Student: The site on this target, a Rieske domain-containing protein from Chloroflexota, features a strand isoleucine whose backbone is open to hydrogen bonding. The binder is a nanobody, numbered sequentially rather than by an antibody scheme.

Target: MGLATAGLLLLNGLRRFLGYQEPRSRPVRVVLEKPEYYAPGSIISVPEMGCWLVRDASGFYAISRVCPHLGCQVRMEGTTFTCPCHGSKFSMDGGVVNGPANQPLQQVQVGQSSDGRLVVDASVTVAAGTRLRL

Starting nanobody: QVQLQESGGGLVQAGDSLRLSCTTSGSTSSINIMGWFRQAPGEEREFGASIYWDGKTYYADSVKGRFTISRDNAKNTVYLQMNSLKAEDTAVYYCAAARGGYWLFGSSSVYWGQGTQVTVSS

Here is the predicted structure of the unmutated complex.
């Protein structure tokens, strides 16, 4: 990136900053690929939404990375999610495997855009077991 | 650290068969999943077929019954046998490989080949 390009990006950022405040909330949704792109059994890292998108035999769902114990971010370890803070473990569908957490990871909304691409909306929590079937 | 090389693409007529090959090299000891994805002109890349270390296979509905994925572990090679080819199968075919027990997208966990062109004329 050249110096002139960097200057233009900074000027554009200043204009947006003066009329735009970056709230603590991130963009409320992210658009991903079409469902056909992802192999069955795929896991998609969606850090922008603080979640993992999973395709299982029933469809697509998104699991929040926020551990319900004290709010640490879970990591994927093999086929489980593990909270590094106190060692809680969760299944791929968010169910508790080992405490100290006593609630499942939350699911967030998965939908499709008008052109059929997957959309994750972390502002909307959905019931455990919810799937986008296609 | 892992390199994938496709071969076997080309121009064929509808109804013909074609066999693609993909050879892996480099740090291959924990590559447990291999597969084929394809990208038609003007479209996004899509899943085609995969094979796991235990021999289980999976296919997109669009190719099921016509394509067969197989693996020769001694040669670190996976094959895609494509039968009854249609104009709609025209695409760049990408070999892909993953470590562990699943495809993990959105990170650097999936290794991709350069792609090989398959063109099916009517």
């Amino acid at each position: 990136m050249g110096l002139a390009t960097a200057g233009l990006l900074l000027l554009n950022g200043l204009r947006r900053f003066l009329g735009y405040q970056e709230p603590r909330s991130r963009p409320v949704r992210v658009v991903l690929e079409k469902p056909e792109y992802y192999a069955p059994g795929s896991i998609i890292s969606v850090p922008e939404m603080g979640c993992w998108l999973v395709r299982d035999a029933s469809g697509f769902y998104a699991i929040s990375r926020v551990c319900p114990h004290l709010g640490c971010q879970v990591r994927m370890e093999g086929t489980t999610f593990t909270c590094p803070c106190h060692g809680s473990k969760f299944s791929m569908d968010g169910g508790v495997v080992n405490g100290p957490a006593n609630q499942p990871l939350q699911q967030v909304q998965v939908g499709q855009s008008s052109d059929g691409r997957l959309v994750v909306d972390a502002s909307v929590t959905v019931a455990a077991g919810t799937r986008l079937r296609l | 650290q892992v390199q994938l090389q496709e071969s076997g693409g080309g121009l064929v007529q509808a109804g013909d068969s074609l066999r693609l090959s993909c050879t892996t090299s480099g740090s291959t000891s924990s590559i447990n999943i291999m597969g084929w994805f394809r990208q038609a002109p003007g479209e996004e890349r899509e899943f085609g077929a995969s094979i796991y270390w235990d021999g289980k296979t999976y296919y997109a509905d669009s190719v099921k019954g016509r394509f067969t994925i197989s693996r020769d572990n001694a040669k670190n090679t996976v094959y895609l046998q494509m039968n009854s080819l249609k104009a709609e199968d025209t695409a760049v075919y990408y070999c892909a490989a993953a470590r562990g027990g699943y495809w993990l997208f959105g990170s650097s966990s999936v290794y991709w080949g350069q792609g090989t062109q398959v063109t099916v004329s009517s």

How do they meet?

Tutor: All structures and binding outcomes here are computed predictions, with nothing measured experimentally. That isoleucine is the target's I43, which forms backbone hydrogen bonds with W103 and F105 in the binder's CDR3 loop. Binder framework residues R45, E46 and F47 lie against the target's stretch from E36 to P40. The binder's E44 forms a salt bridge with target R117, though it also sits near the like-charged E33.

Student: Besides that backbone bond, the binder's F105 packs against target Y37, Y38, S42 and I44. What does F105I do?

Tutor: It is predicted to impair binding. The design has no reliable pose, so its new contacts are unknown. Isoleucine is hydrophobic too, but probably cannot cover as much surface as a flat ring.

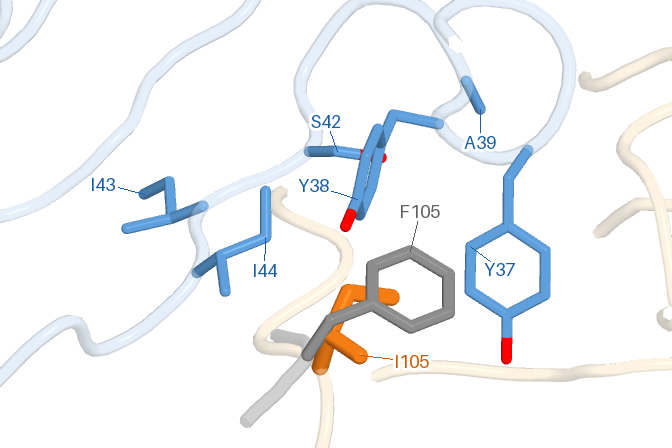
F105I beside target Y37, Y38, S42 and I44, with the old side chain gray, the new one orange and target residues blue. Dashes in these pictures mark polar contacts in a single prediction; a bond that most other predictions lack is treated as absent in the text.

Student: And F105K, replacing the same ring with a long, charged chain?

Tutor: The predicted effect is negative, and the placement is again uncertain. Lysine may be a poor trade because it brings a charge to a largely nonpolar patch.

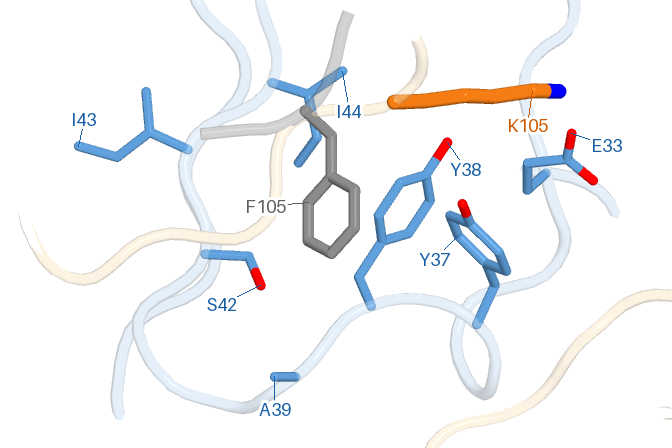
F105K overlaid on the earlier pose, near target E33, Y37, Y38 and I44.

Student: Next door in CDR3, G106 has no stable contact with the target. How does G106S fare?

Tutor: This substitution is predicted to impair binding, with no dependable pose. Contacts do not explain it. Glycine can adopt backbone angles that other residues resist, and the loop may need them.

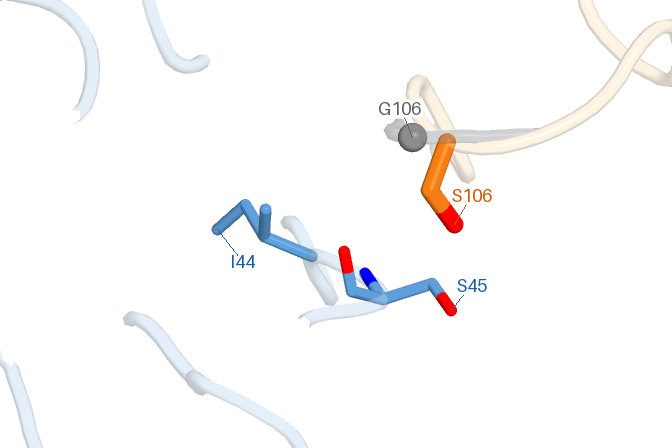
G106S overlaid on the earlier pose, near target I44 and S45.

Student: In CDR2, the binder's Y52 only grazes target P40. What about Y52M?

Tutor: Here the predicted effect is negative. The binding arrangement is unresolved, and so faint a contact hardly accounts for the loss. The tyrosine might help support the binder's own loops.

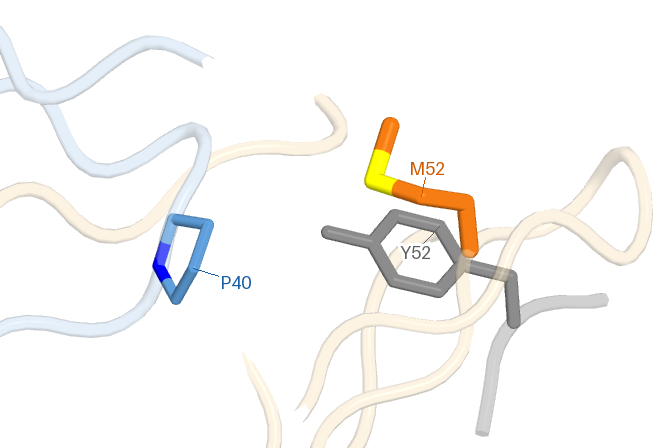
Y52M beside target P40.

Student: Suppose that tyrosine beside P40 becomes arginine, Y52R?

Tutor: Arginine is also predicted to impair binding, and yields no trustworthy pose. Neither flexible chain seems to stand in for the rigid ring and its hydroxyl.

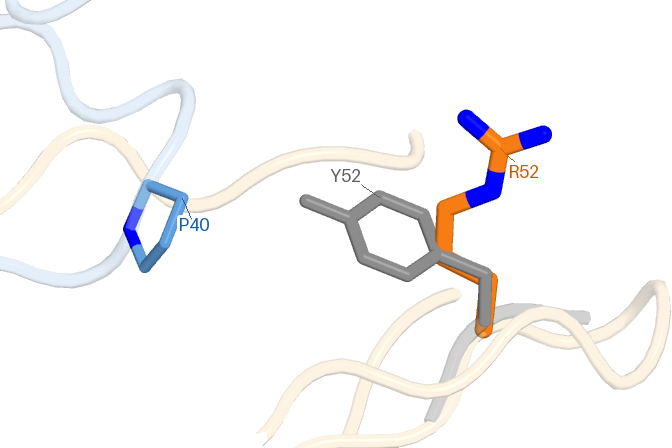
Y52R overlaid on the earlier pose, near target P40.

Student: Back at the binder's G106, with no lasting contact to lose, what does the hydrophobic G106I do?

Tutor: Its predicted effect is negative, and no new contacts can be assigned with confidence. A residue branched so close to the backbone could restrict the loop's shape.

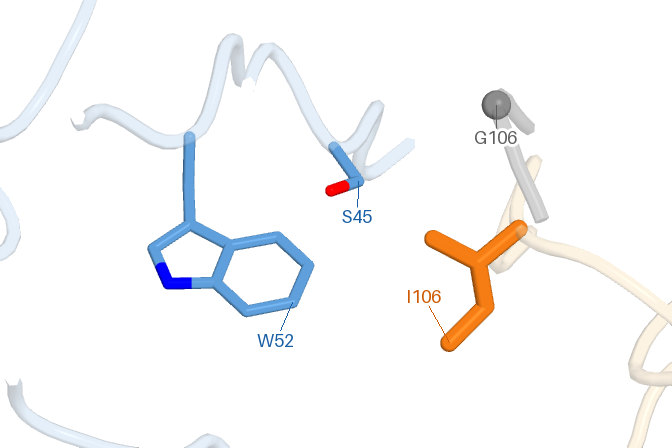
G106I near target S45 and W52.

Student: Leucine branches farther out. How does G106L compare with the glycine?

Tutor: It too is predicted to impair binding, without a settled pose. Serine, isoleucine and leucine all fall short, which suggests that the trouble is having a side chain here at all.

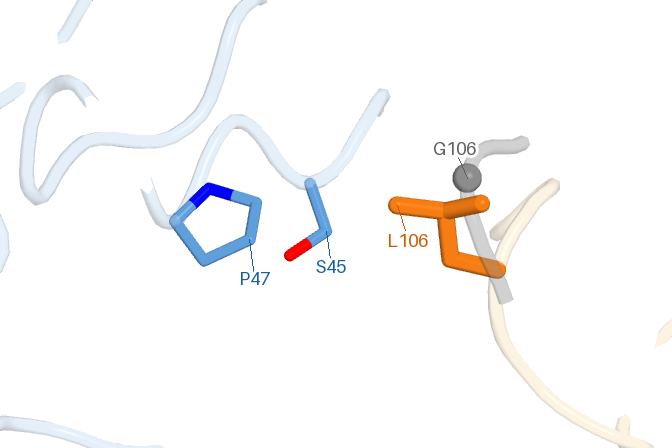
G106L near target S45 and P47.

Student: W103 in CDR3 rests on target A39 and S42 and bonds to the I43 backbone. What happens with W103Y?

Tutor: The predicted effect is negative, and the design's position on the target is unclear. Tyrosine could make the same backbone bond, so the likelier cause is the loss of tryptophan's broader ring surface.

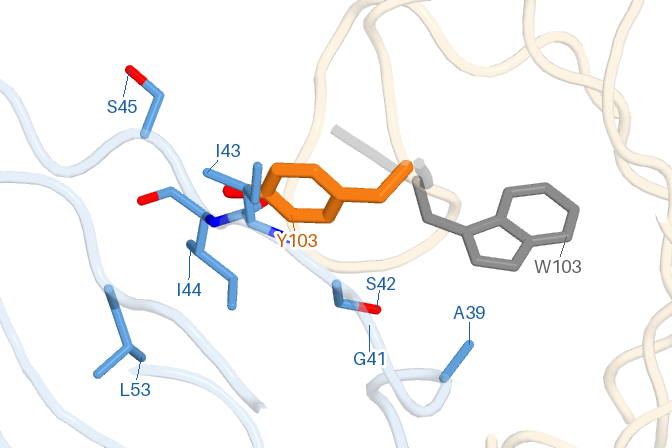
W103Y overlaid on the earlier pose, near target A39, S42 and I43.

Student: Its CDR3 neighbor L104 packs against target I43. What does L104R do?

Tutor: The predicted effect is about neutral, so the starting nanobody remains the best design so far. With no reliable pose, arginine's contacts are unknown, but leucine itself does not appear essential.

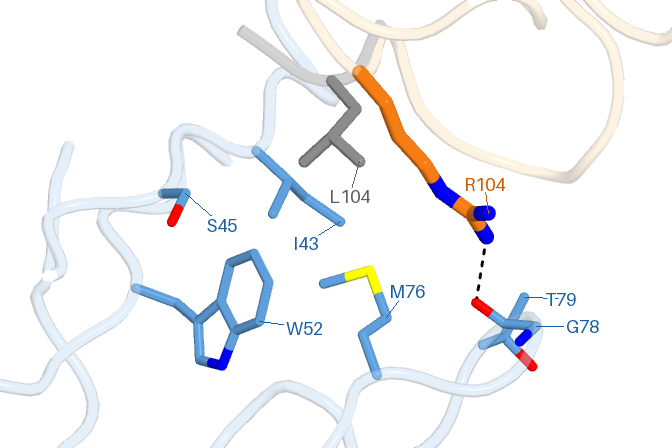
L104R near target I43, M76 and T79.

Student: What about F105G, removing the ring that lies against target Y37, Y38, S42 and I44?

Tutor: That is predicted to impair binding, and no convincing pose emerges. Glycine keeps the backbone groups that bond to I43, but they are presumably not enough without side-chain packing.

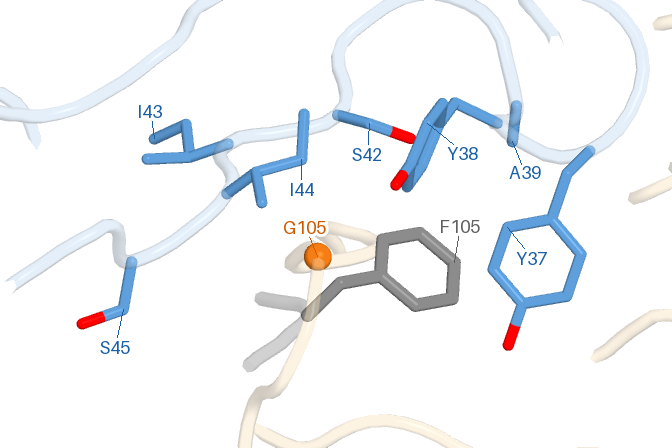
F105G overlaid on the earlier pose, near target Y37, Y38, S42 and I44.

Student: And F105W, putting a larger ring system against those same residues?

Tutor: The predicted effect is strongly positive, and this becomes the best design so far. W105 packs against target Y38, S42 and I44 and keeps the I43 backbone bond, though Y37 drops out of its contacts in this design. It also gains a hydrogen bond to S42. Tryptophan offers a broad face and a ring NH donor, which may explain why it suits a patch where isoleucine, lysine and glycine do poorly.

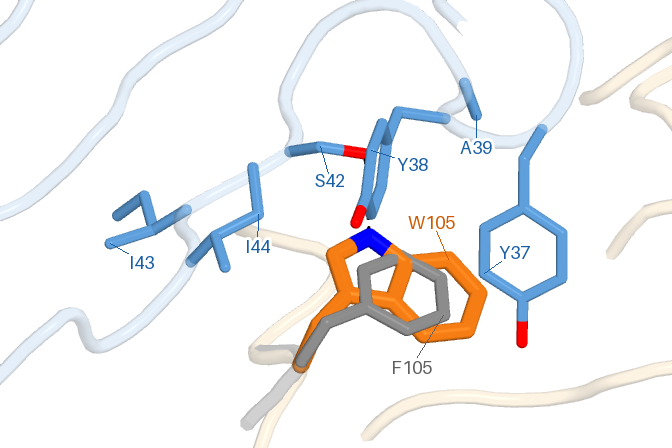
F105W among target Y37, Y38, S42, I43 and I44.

Student: With W105 carried forward, the binder's Y58 in CDR2 lies against target P40. What does Y58R do?

Tutor: It is predicted to impair binding severely, leaving no credible pose, and Y58 stays. Aromatic rings stack well against proline, and a flexible, charged arginine probably cannot reproduce that fit.

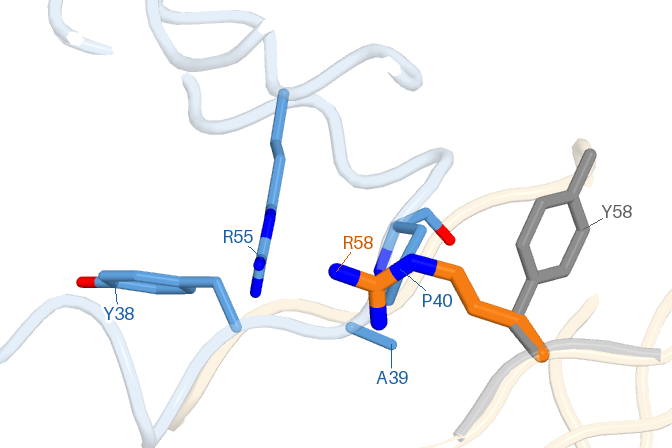
Y58R overlaid on the earlier pose, near target Y38, P40 and R55.

Student: In the best design so far, the binder's L104 touches both I43 and M76 of the target. How about L104V?

Tutor: Valine is predicted to improve binding and is kept alongside W105. It packs against M76 but no longer against I43, so added contact is not the explanation. Valine favors extended backbones and may steady this stretch of CDR3 along the target strand. That would fit arginine's neutral result, if local shape matters more here than side-chain bulk.

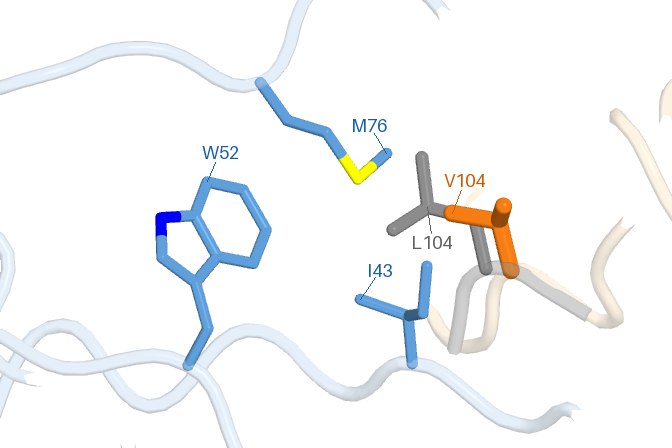
L104V near target I43, W52 and M76.

Student: G101, also in CDR3, makes no consistent contact with the target. What does G101Y do?

Tutor: The predicted effect is positive, making this the best design so far. Y101 packs against T79 in a target loop, which probably extends the interface. Unlike G106, this glycine appears to have room for a side chain.

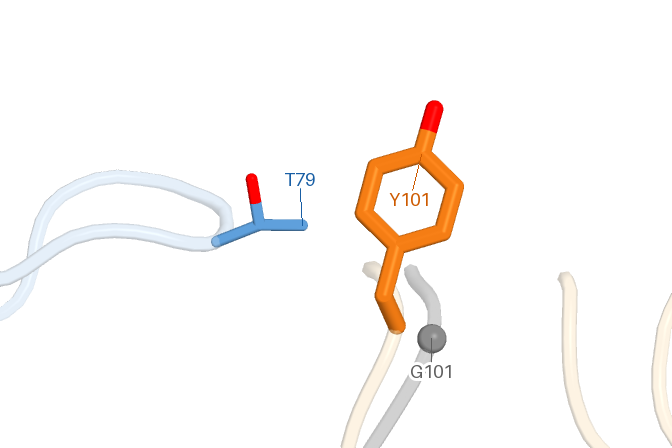
G101Y beside target T79.

Student: In that design, the neighboring Y102 packs against target G41, I43, T79 and M92. What about Y102P?

Tutor: The predicted effect is strongly negative, so Y102 is retained. No pose is firm enough to show new contacts. Proline removes a wide packing surface and also constrains the backbone just before W103, and either could be responsible.

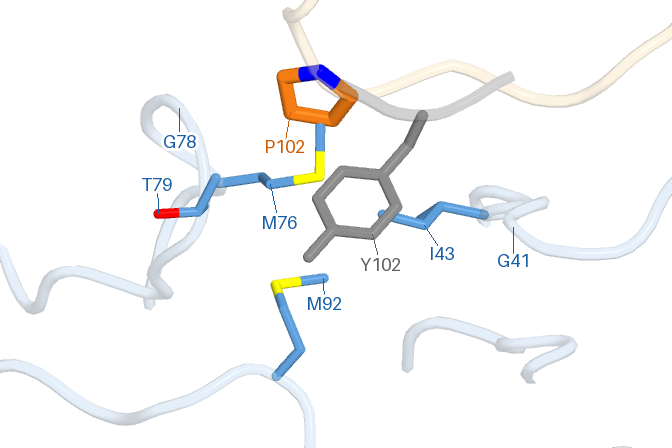
Y102P overlaid on the earlier pose, near target G41, I43, T79 and M92.

Student: Which design is best overall?

Tutor: The one carrying G101Y, L104V and F105W. It is predicted to bind far better than the starting nanobody, although confidence in its interface is only moderate.

Final nanobody: QVQLQESGGGLVQAGDSLRLSCTTSGSTSSINIMGWFRQAPGEEREFGASIYWDGKTYYADSVKGRFTISRDNAKNTVYLQMNSLKAEDTAVYYCAAARGYYWVWGSSSVYWGQGTQVTVSS

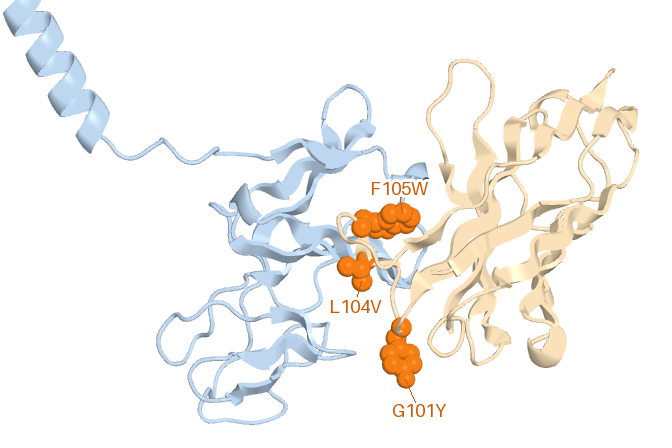
The whole final complex, with the target pale blue, the binder pale orange and the side chains that differ from the start as orange spheres.

Student: So what does this target want from a binder?

Tutor: The predictions favor a CDR3 that pairs its backbone with the target's strand at G41 and I43 and covers the surrounding surface with aromatic rings. Tryptophan is preferred at binder position 105, where in the final design it touches target Y37, Y38, S42 and I44 and hydrogen bonds to S42. It is also preferred at 103, over target A39 and S42. Tyrosines at 101 and 102 reach target T79, with Y102 also covering G41, I43 and M92, while a compact valine at 104 meets M76.

In CDR2, the predictions favor keeping both tyrosines around target P40: Y58 packs against it, and Y52 hydrogen bonds to its backbone in the final design. The framework contacts from binder positions 44 to 47 persist, but no substitution tests them. The changes to avoid are nonaromatic residues at binder position 105, a smaller ring at 103, proline at 102, flexible chains in place of the CDR2 tyrosines, and a side chain at 106.